The target was a TFIIS-type domain-containing protein from Archaea: MGRRKRRVVRVVKKRLPKVLLCPKCGVISVRVVTSKSEEANKVKFKVVCGSCGLNKEYIYERKLEYIDVYNRFVDEITKGVTV

The starting design was a 64-residue minibinder: SIERIIRELRRLYRKVKEYFPDRRYRRVQARVAFRIYLRRNGYSEETAERIIDIVERIIDEEEQ

In silico complex, binder last:
Amino acid sequence: MGRRKRRVVRVVKKRLPKVLLCPKCGVISVRVVTSKSEEANKVKFKVVCGSCGLNKEYIYERKLEYIDVYNRFVDEITKGVTV
Amino acid sequence: SIERIIRELRRLYRKVKEYFPDRRYRRVQARVAFRIYLRRNGYSEETAERIIDIVERIIDEEEQ
């Protein structure tokens, strides 16, 4: 009793790094990848749309999550079109 | 009309849920999709944000 109920499938959220919607072309093809930065405690984020070729690179602190980088990328593209 | 646009955005949200089942990601993706749709339909950024607020409120109530 209890052993079957306590087997929690620990789904690793790492399977969530999927292609994301491009704010310019609307195709689900944006990827966020990381690489080492020369600056300590920083990470280089590369955001690329595989469909339209839109891309940006950022250097942010290690604590910043992929979704937050994506959100900043989206805000930049949206505001740049407005003004 | 506004009613038609809200209906279309709710349809779009269902497609987003299919592709992005994670709640946090799907809401972020939905907002991007809404902005693209509304821009293509000629809405200003200000008007689009108002419409998005309405649709998100409806979605919040449904997902309670």

The site joined a target loop, running from Leu20 to Cys25, with the nearby helix bearing Ile67, Tyr70 and Val74. The binder met it mainly through its second helix. Its Tyr25, Val28, Val32 and Ile36 covered nonpolar patches, Gln29 and Arg40 hydrogen-bonded to the loop backbone, and Arg24 paired with the target's Glu65.

All structures and effects described here came from scoring predicted complexes, and none was measured. Each mutant was compared with the baseline, the best design up to that point.

## Mutant 1: V28A and E49A

With V28A and E49A, predicted affinity rose. In the binder's second helix, Val28 had lain against the target's Ile67 and Tyr70, whereas Ala28 touched only Tyr70. Position 49, in the third helix, had no stable contact before or after. Binder Arg35 reached target Thr78, although some packing on Ile28 and Pro23 disappeared. A smaller residue at 28 may have let the helix settle better, but its effect was not isolated. This mutant became the baseline.

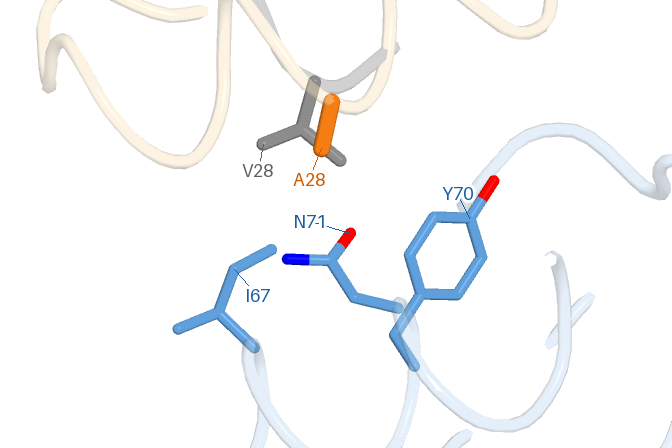
V28A beside target Ile67, Tyr70 and Asn71, with the old side chain gray, the new one orange and target residues blue. Throughout, dashed lines are the polar contacts of just the one model drawn; the text goes by what most predictions agree on, which may be fewer bonds.

## Mutant 2: R11E and F20Y

R11E with F20Y brought a predicted gain. Position 11, in the first helix, stayed clear of the target. In the following loop, Phe20 had rested on the target's Leu20, while Tyr20 rested on Pro17. Aromatic rings stack well on proline, but this exchange did not clearly explain the gain, and the charge reversal at 11 may have contributed. Both substitutions were carried forward.

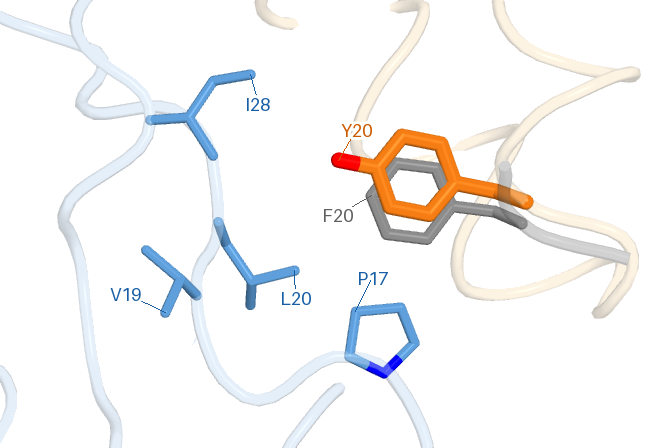
F20Y with target Pro17, Val19, Leu20 and Ile28.

## Mutant 3: Y20F and V32N

Y20F and V32N came out far behind in the prediction, and the complex could not be modelled reliably. Binder Val32 had sat among the target's Leu21, Pro23, Tyr70 and Val74, a largely nonpolar pocket where an amide would struggle to find hydrogen bonds. Since earlier designs had accommodated Phe20, Asn32 was the likelier cause.

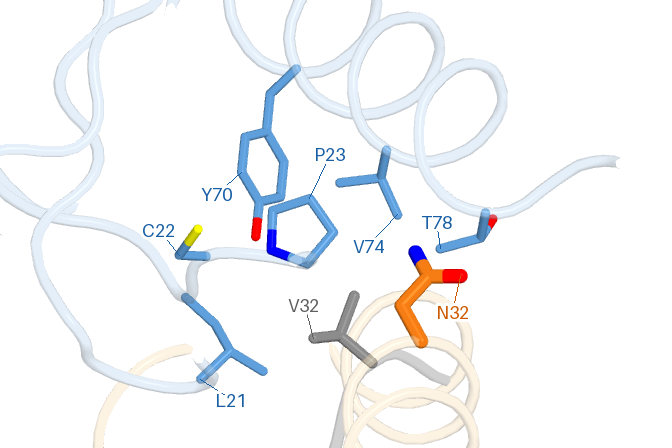
V32N among target Leu21, Cys22, Pro23, Tyr70, Val74 and Thr78.

## Mutant 4: A28V and R35Y

Predicted affinity fell sharply with A28V and R35Y. Binder Val28 touched the target's Ile67 and Tyr70, as alanine did in this baseline, so its extra bulk reached nothing new. Further along the helix, Tyr35 kept arginine's contact with Thr78 but lost its hydrogen bond to the Pro23 backbone. Crowding at 28 or the missing bond could have been responsible, and a new salt bridge from binder Arg31 to Asp75 did not compensate.

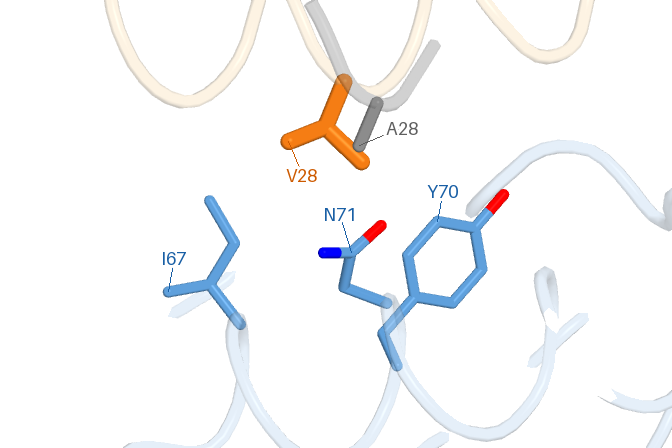
A28V next to target Ile67, Tyr70 and Asn71.

## Mutant 5: V32A and R35Y

The pairing of V32A with R35Y came out ahead in the prediction. Binder Ala32 kept the target's Leu21 and Pro23 but let go of Tyr70 and Val74, while Tyr35 spread across Ile77 and Thr78. The binder shifted: its Arg24 made a backbone hydrogen bond to target Asn71, and its Arg27 bonded to both Asn71 and Asp75.

Mutant 4 also carried Tyr35, but with valines at 28 and 32. Having alanine at both positions probably let the binder helix seat where these polar bonds could form. This became the new baseline.

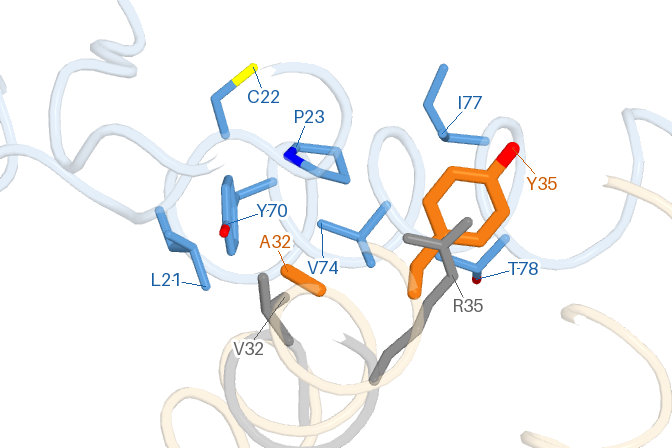
V32A and R35Y with target Leu21, Pro23, Tyr70, Val74, Ile77 and Thr78.

## Mutant 6: Y35A and I36Q

Y35A plus I36Q produced a large predicted loss, with no dependable binding position. Binder Tyr35 had covered the target's Ile77 and Thr78, and Ile36 had lain along the loop from Pro23 to Gly26. Removing a ring and making its neighbour polar presumably weakened packing on both sides of the site. The baseline stood.

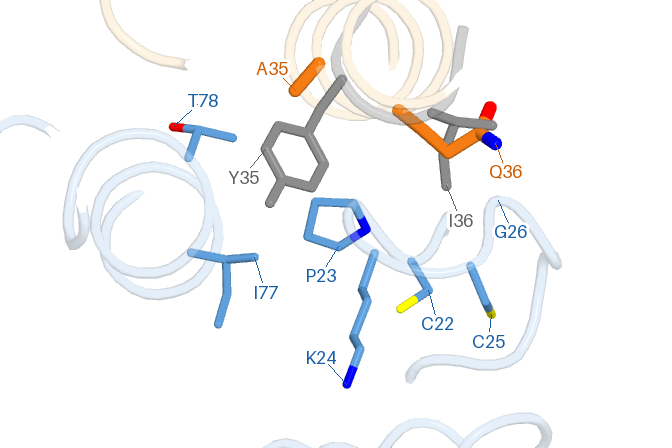
I36Q and Y35A near target Pro23, Lys24, Cys25, Gly26, Ile77 and Thr78.

## Mutant 7: Y19I and I52T

Y19I and I52T left predicted affinity about the same. Position 19, in the first helix, made no lasting target contact with either side chain. In the third helix, Ile52 had only grazed target Thr78, and threonine lost that touch. Binder Tyr35 also slipped off Ile77, at no evident cost. Neither substitution was kept.

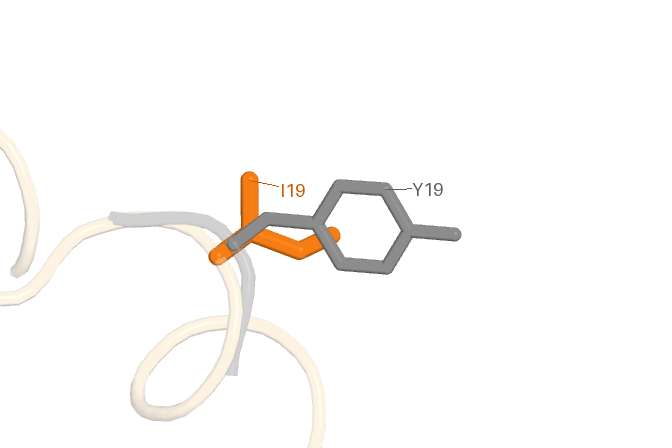
Y19I, with no target residue near enough to draw.

## Mutant 8: I5A and T47D

I5A with T47D made little difference to the prediction. These positions, in the first and third helices, were away from the target before and after, which probably explained the tolerance. Binder Arg31 picked up target Val74 as Tyr35 lost Ile77, and the baseline was retained.

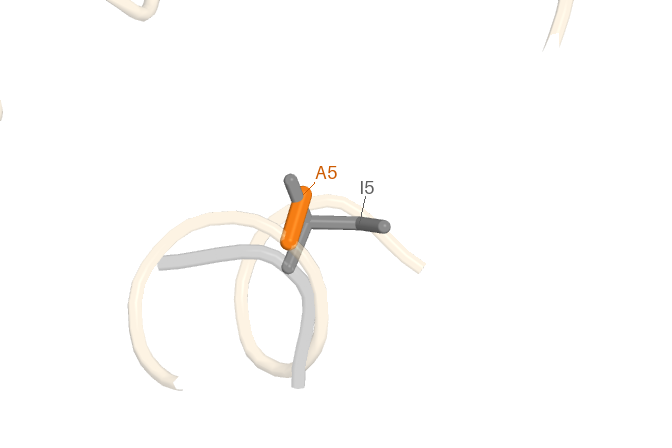
I5A, with the old binder laid onto the new pose and no target residue close enough to show.

## Mutant 9: R24H and A32K

R24H and A32K were expected to hurt badly, and no convincing complex emerged. Binder Arg24 had formed salt bridges with the target's Glu65 and Asp68, which a shorter, mostly neutral histidine would be unlikely to replace. Lysine at 32 brought length and charge to the nonpolar spot beside Leu21 and Pro23. Either change might have sufficed.

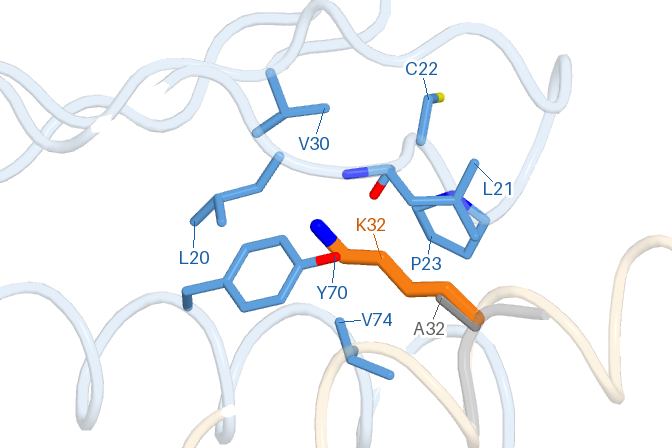
A32K, with the mutant laid onto the earlier design's pose, near target Leu21, Pro23, Tyr70 and Val74.

## Mutant 10: A28I and A32V

A28I together with A32V lowered predicted affinity steeply. Binder Ile28 added the target's Ile67 to alanine's contacts with Tyr70 and Asn71, and Val32 regained Tyr70 and Val74. However, binder Arg24 and Arg27 lost their hydrogen bonds to Asn71. The branched side chains seemed to act as wedges, adding local packing while disturbing the fit of the helix.

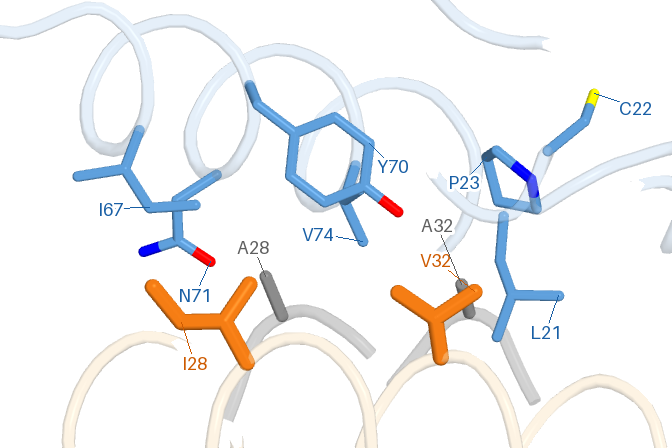
A32V and A28I against target Leu21, Pro23, Ile67, Tyr70, Asn71 and Val74.

## Mutant 11: A28N and R31P

A large predicted loss followed A28N and R31P, and the binder's placement became uncertain. Asparagine put a bigger, polar group where Ala28 had fitted against the target's Tyr70 and Asn71. Binder Arg31 had supplied a salt bridge to Asp75 and a hydrogen bond to Thr78. Proline could offer neither and, lacking a backbone NH, probably distorted the helix too.

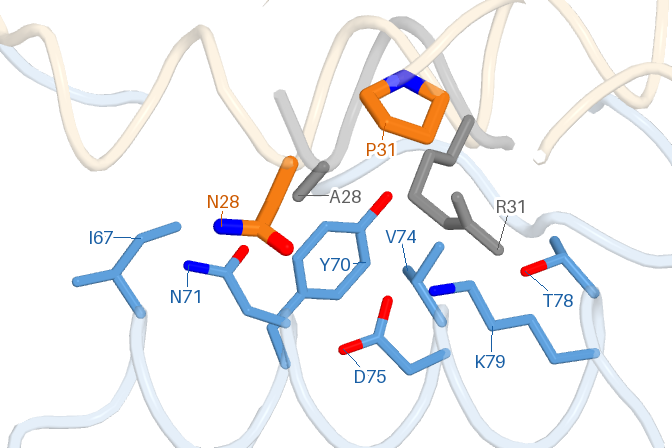
A28N and R31P facing target Tyr70, Asn71, Asp75, Thr78 and Lys79.

## Mutant 12: A28G and R31Y

A28G and R31Y came out roughly level with the baseline in the prediction. Binder Gly28 traded alanine's packing for a backbone hydrogen bond to target Asn71. Tyr31 merely brushed Val74, Asp75 and Thr78, giving up arginine's polar bonds but also its repulsion with Lys79. Binder Gln29 gained packing on Leu20 and Tyr70, and Ala32 on Val74, perhaps offsetting the losses. Arg31 was thus replaceable in this setting, though the baseline did not change.

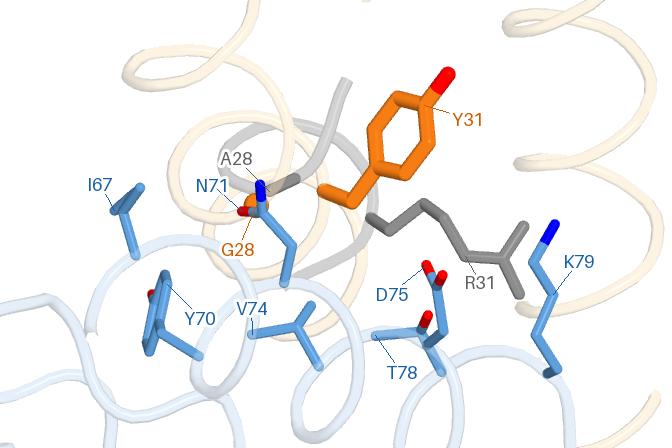
R31Y and A28G with target Tyr70, Asn71, Val74, Asp75, Thr78 and Lys79.

## Mutant 13: Y25L and A28V

Y25L and A28V sent predicted affinity far down. Binder Tyr25 had spanned the target's Leu20 and Ile67; leucine kept Ile67 but exchanged Leu20 for Pro17. Val28 added contact with Val74, yet the bonds from binder Arg24 and Arg27 to Asn71 vanished, as did the Arg27 salt bridge to Asp75. Bulk at 28 was again a suspect, alongside the missing ring.

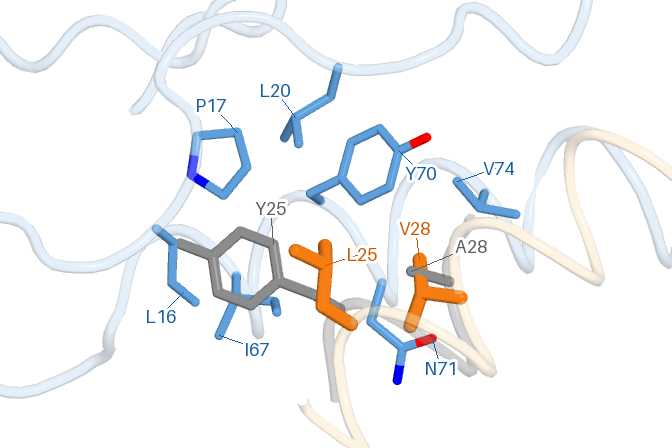
Y25L and A28V near target Pro17, Leu20, Ile67, Tyr70, Asn71 and Val74.

## Mutant 14: Y25F and Y35S

The Y25F and Y35S mutant trailed the baseline by a wide margin in the prediction. Binder Phe25 preserved tyrosine's packing on target Leu20 and Ile67, whereas Ser35 held Thr78 but lost Ile77. Binder Arg24 again let go of Asn71, and Arg27 of Asn71 and Asp75. Mutants 7 and 8 had lost the Ile77 contact harmlessly, so overall bulk at 35 may have mattered more. A role for the Tyr25 hydroxyl could not be excluded.

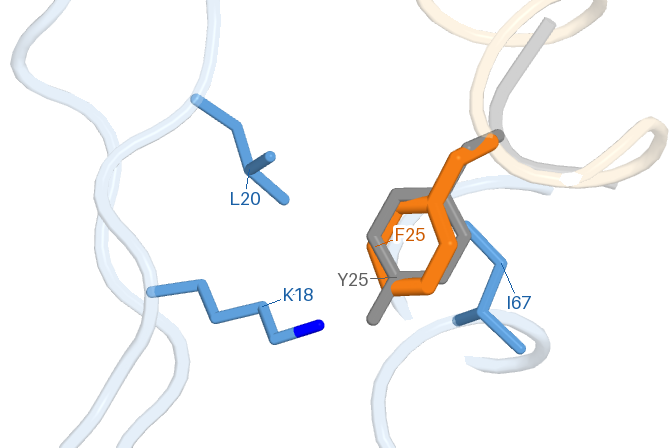
Y25F beside target Lys18, Leu20 and Ile67.

## Mutant 15: R31K and R40M

R31K and R40M were expected to hurt severely. Binder Lys31 maintained the salt bridge to target Asp75 but lost the hydrogen bond to Thr78. Methionine could not reproduce the hydrogen bond from Arg40 to the Cys25 backbone, and binder Arg24 and Arg27 lost their links to the Asn71 region. Losing the anchor at 40 may have loosened the whole helix, though it was never tested alone.

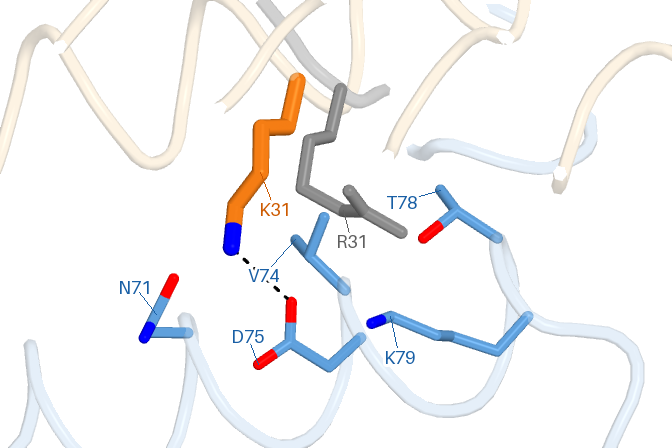
R31K with target Asn71, Val74, Asp75, Thr78 and Lys79.

## Mutant 16: Y25K and R31N

Y25K with R31N gave a heavy predicted loss. Binder Lys25 touched target Ile67 but no longer Leu20, and the short Asn31 scarcely reached Val74, Asp75 and Thr78. The hydrogen bonds to Asn71 were lost, while binder Glu56 gained a salt bridge to Lys79. A flexible, charged chain was probably a poor replacement for a ring on this nonpolar patch.

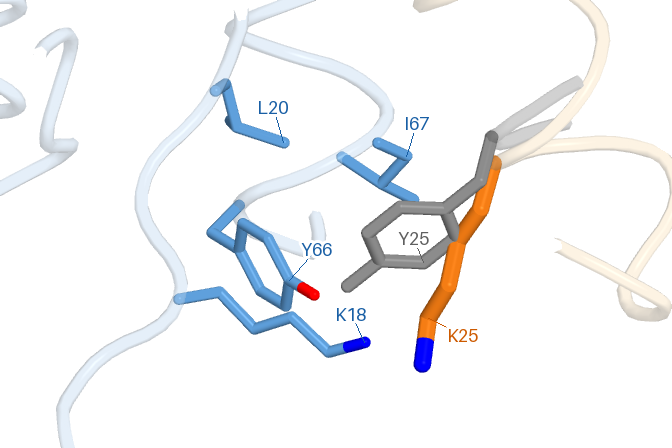
Y25K near target Lys18, Leu20, Tyr66 and Ile67.

## The resulting design

Mutant 5 was the best overall, with a confidently modelled interface and predicted affinity far above the start. It carried R11E, F20Y, V28A, V32A, R35Y and E49A: SIERIIRELRELYRKVKEYYPDRRYRRAQARAAFYIYLRRNGYSEETAARIIDIVERIIDEEEQ

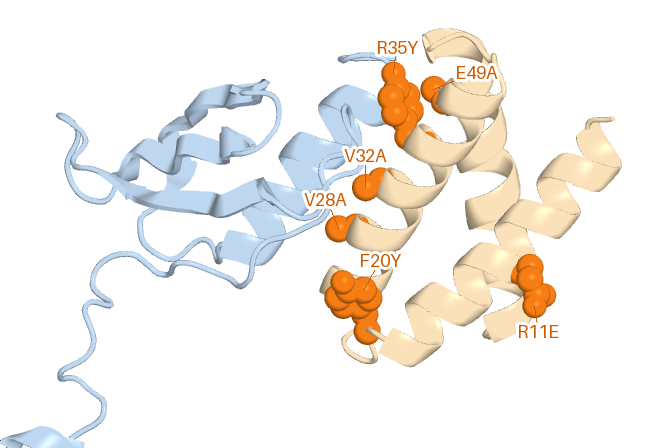
The whole final complex, with the target pale blue, the binder pale orange and side chains that differ from the start as orange spheres.

The predictions favored a binder helix with small side chains at its centre: Ala28 against the target's Tyr70 and Asn71, and Ala32 against Leu21 and Pro23. They favored larger groups on either side, with Tyr25 over Leu20 and Ile67, Tyr35 over Ile77 and Thr78, and the nonpolar Ile36 along the loop.

Polar bonds completed the preferred interface. Binder Arg24 paired with target Glu65 and Asp68, Arg27 with Asn71 and Asp75, Gln29 with Tyr70 and the Leu21 backbone, and Arg40 with the Cys25 backbone. Arg31 also engaged Asp75, though tyrosine was tolerated there alongside Gly28.

Because substitutions came in pairs, individual roles remained inferences. Taken together, the predictions argued against bulky or polar residues at 28 and 32, proline within the contact helix, small residues at 35, a polar residue at 36, and replacing Arg24, Tyr25 or Arg40.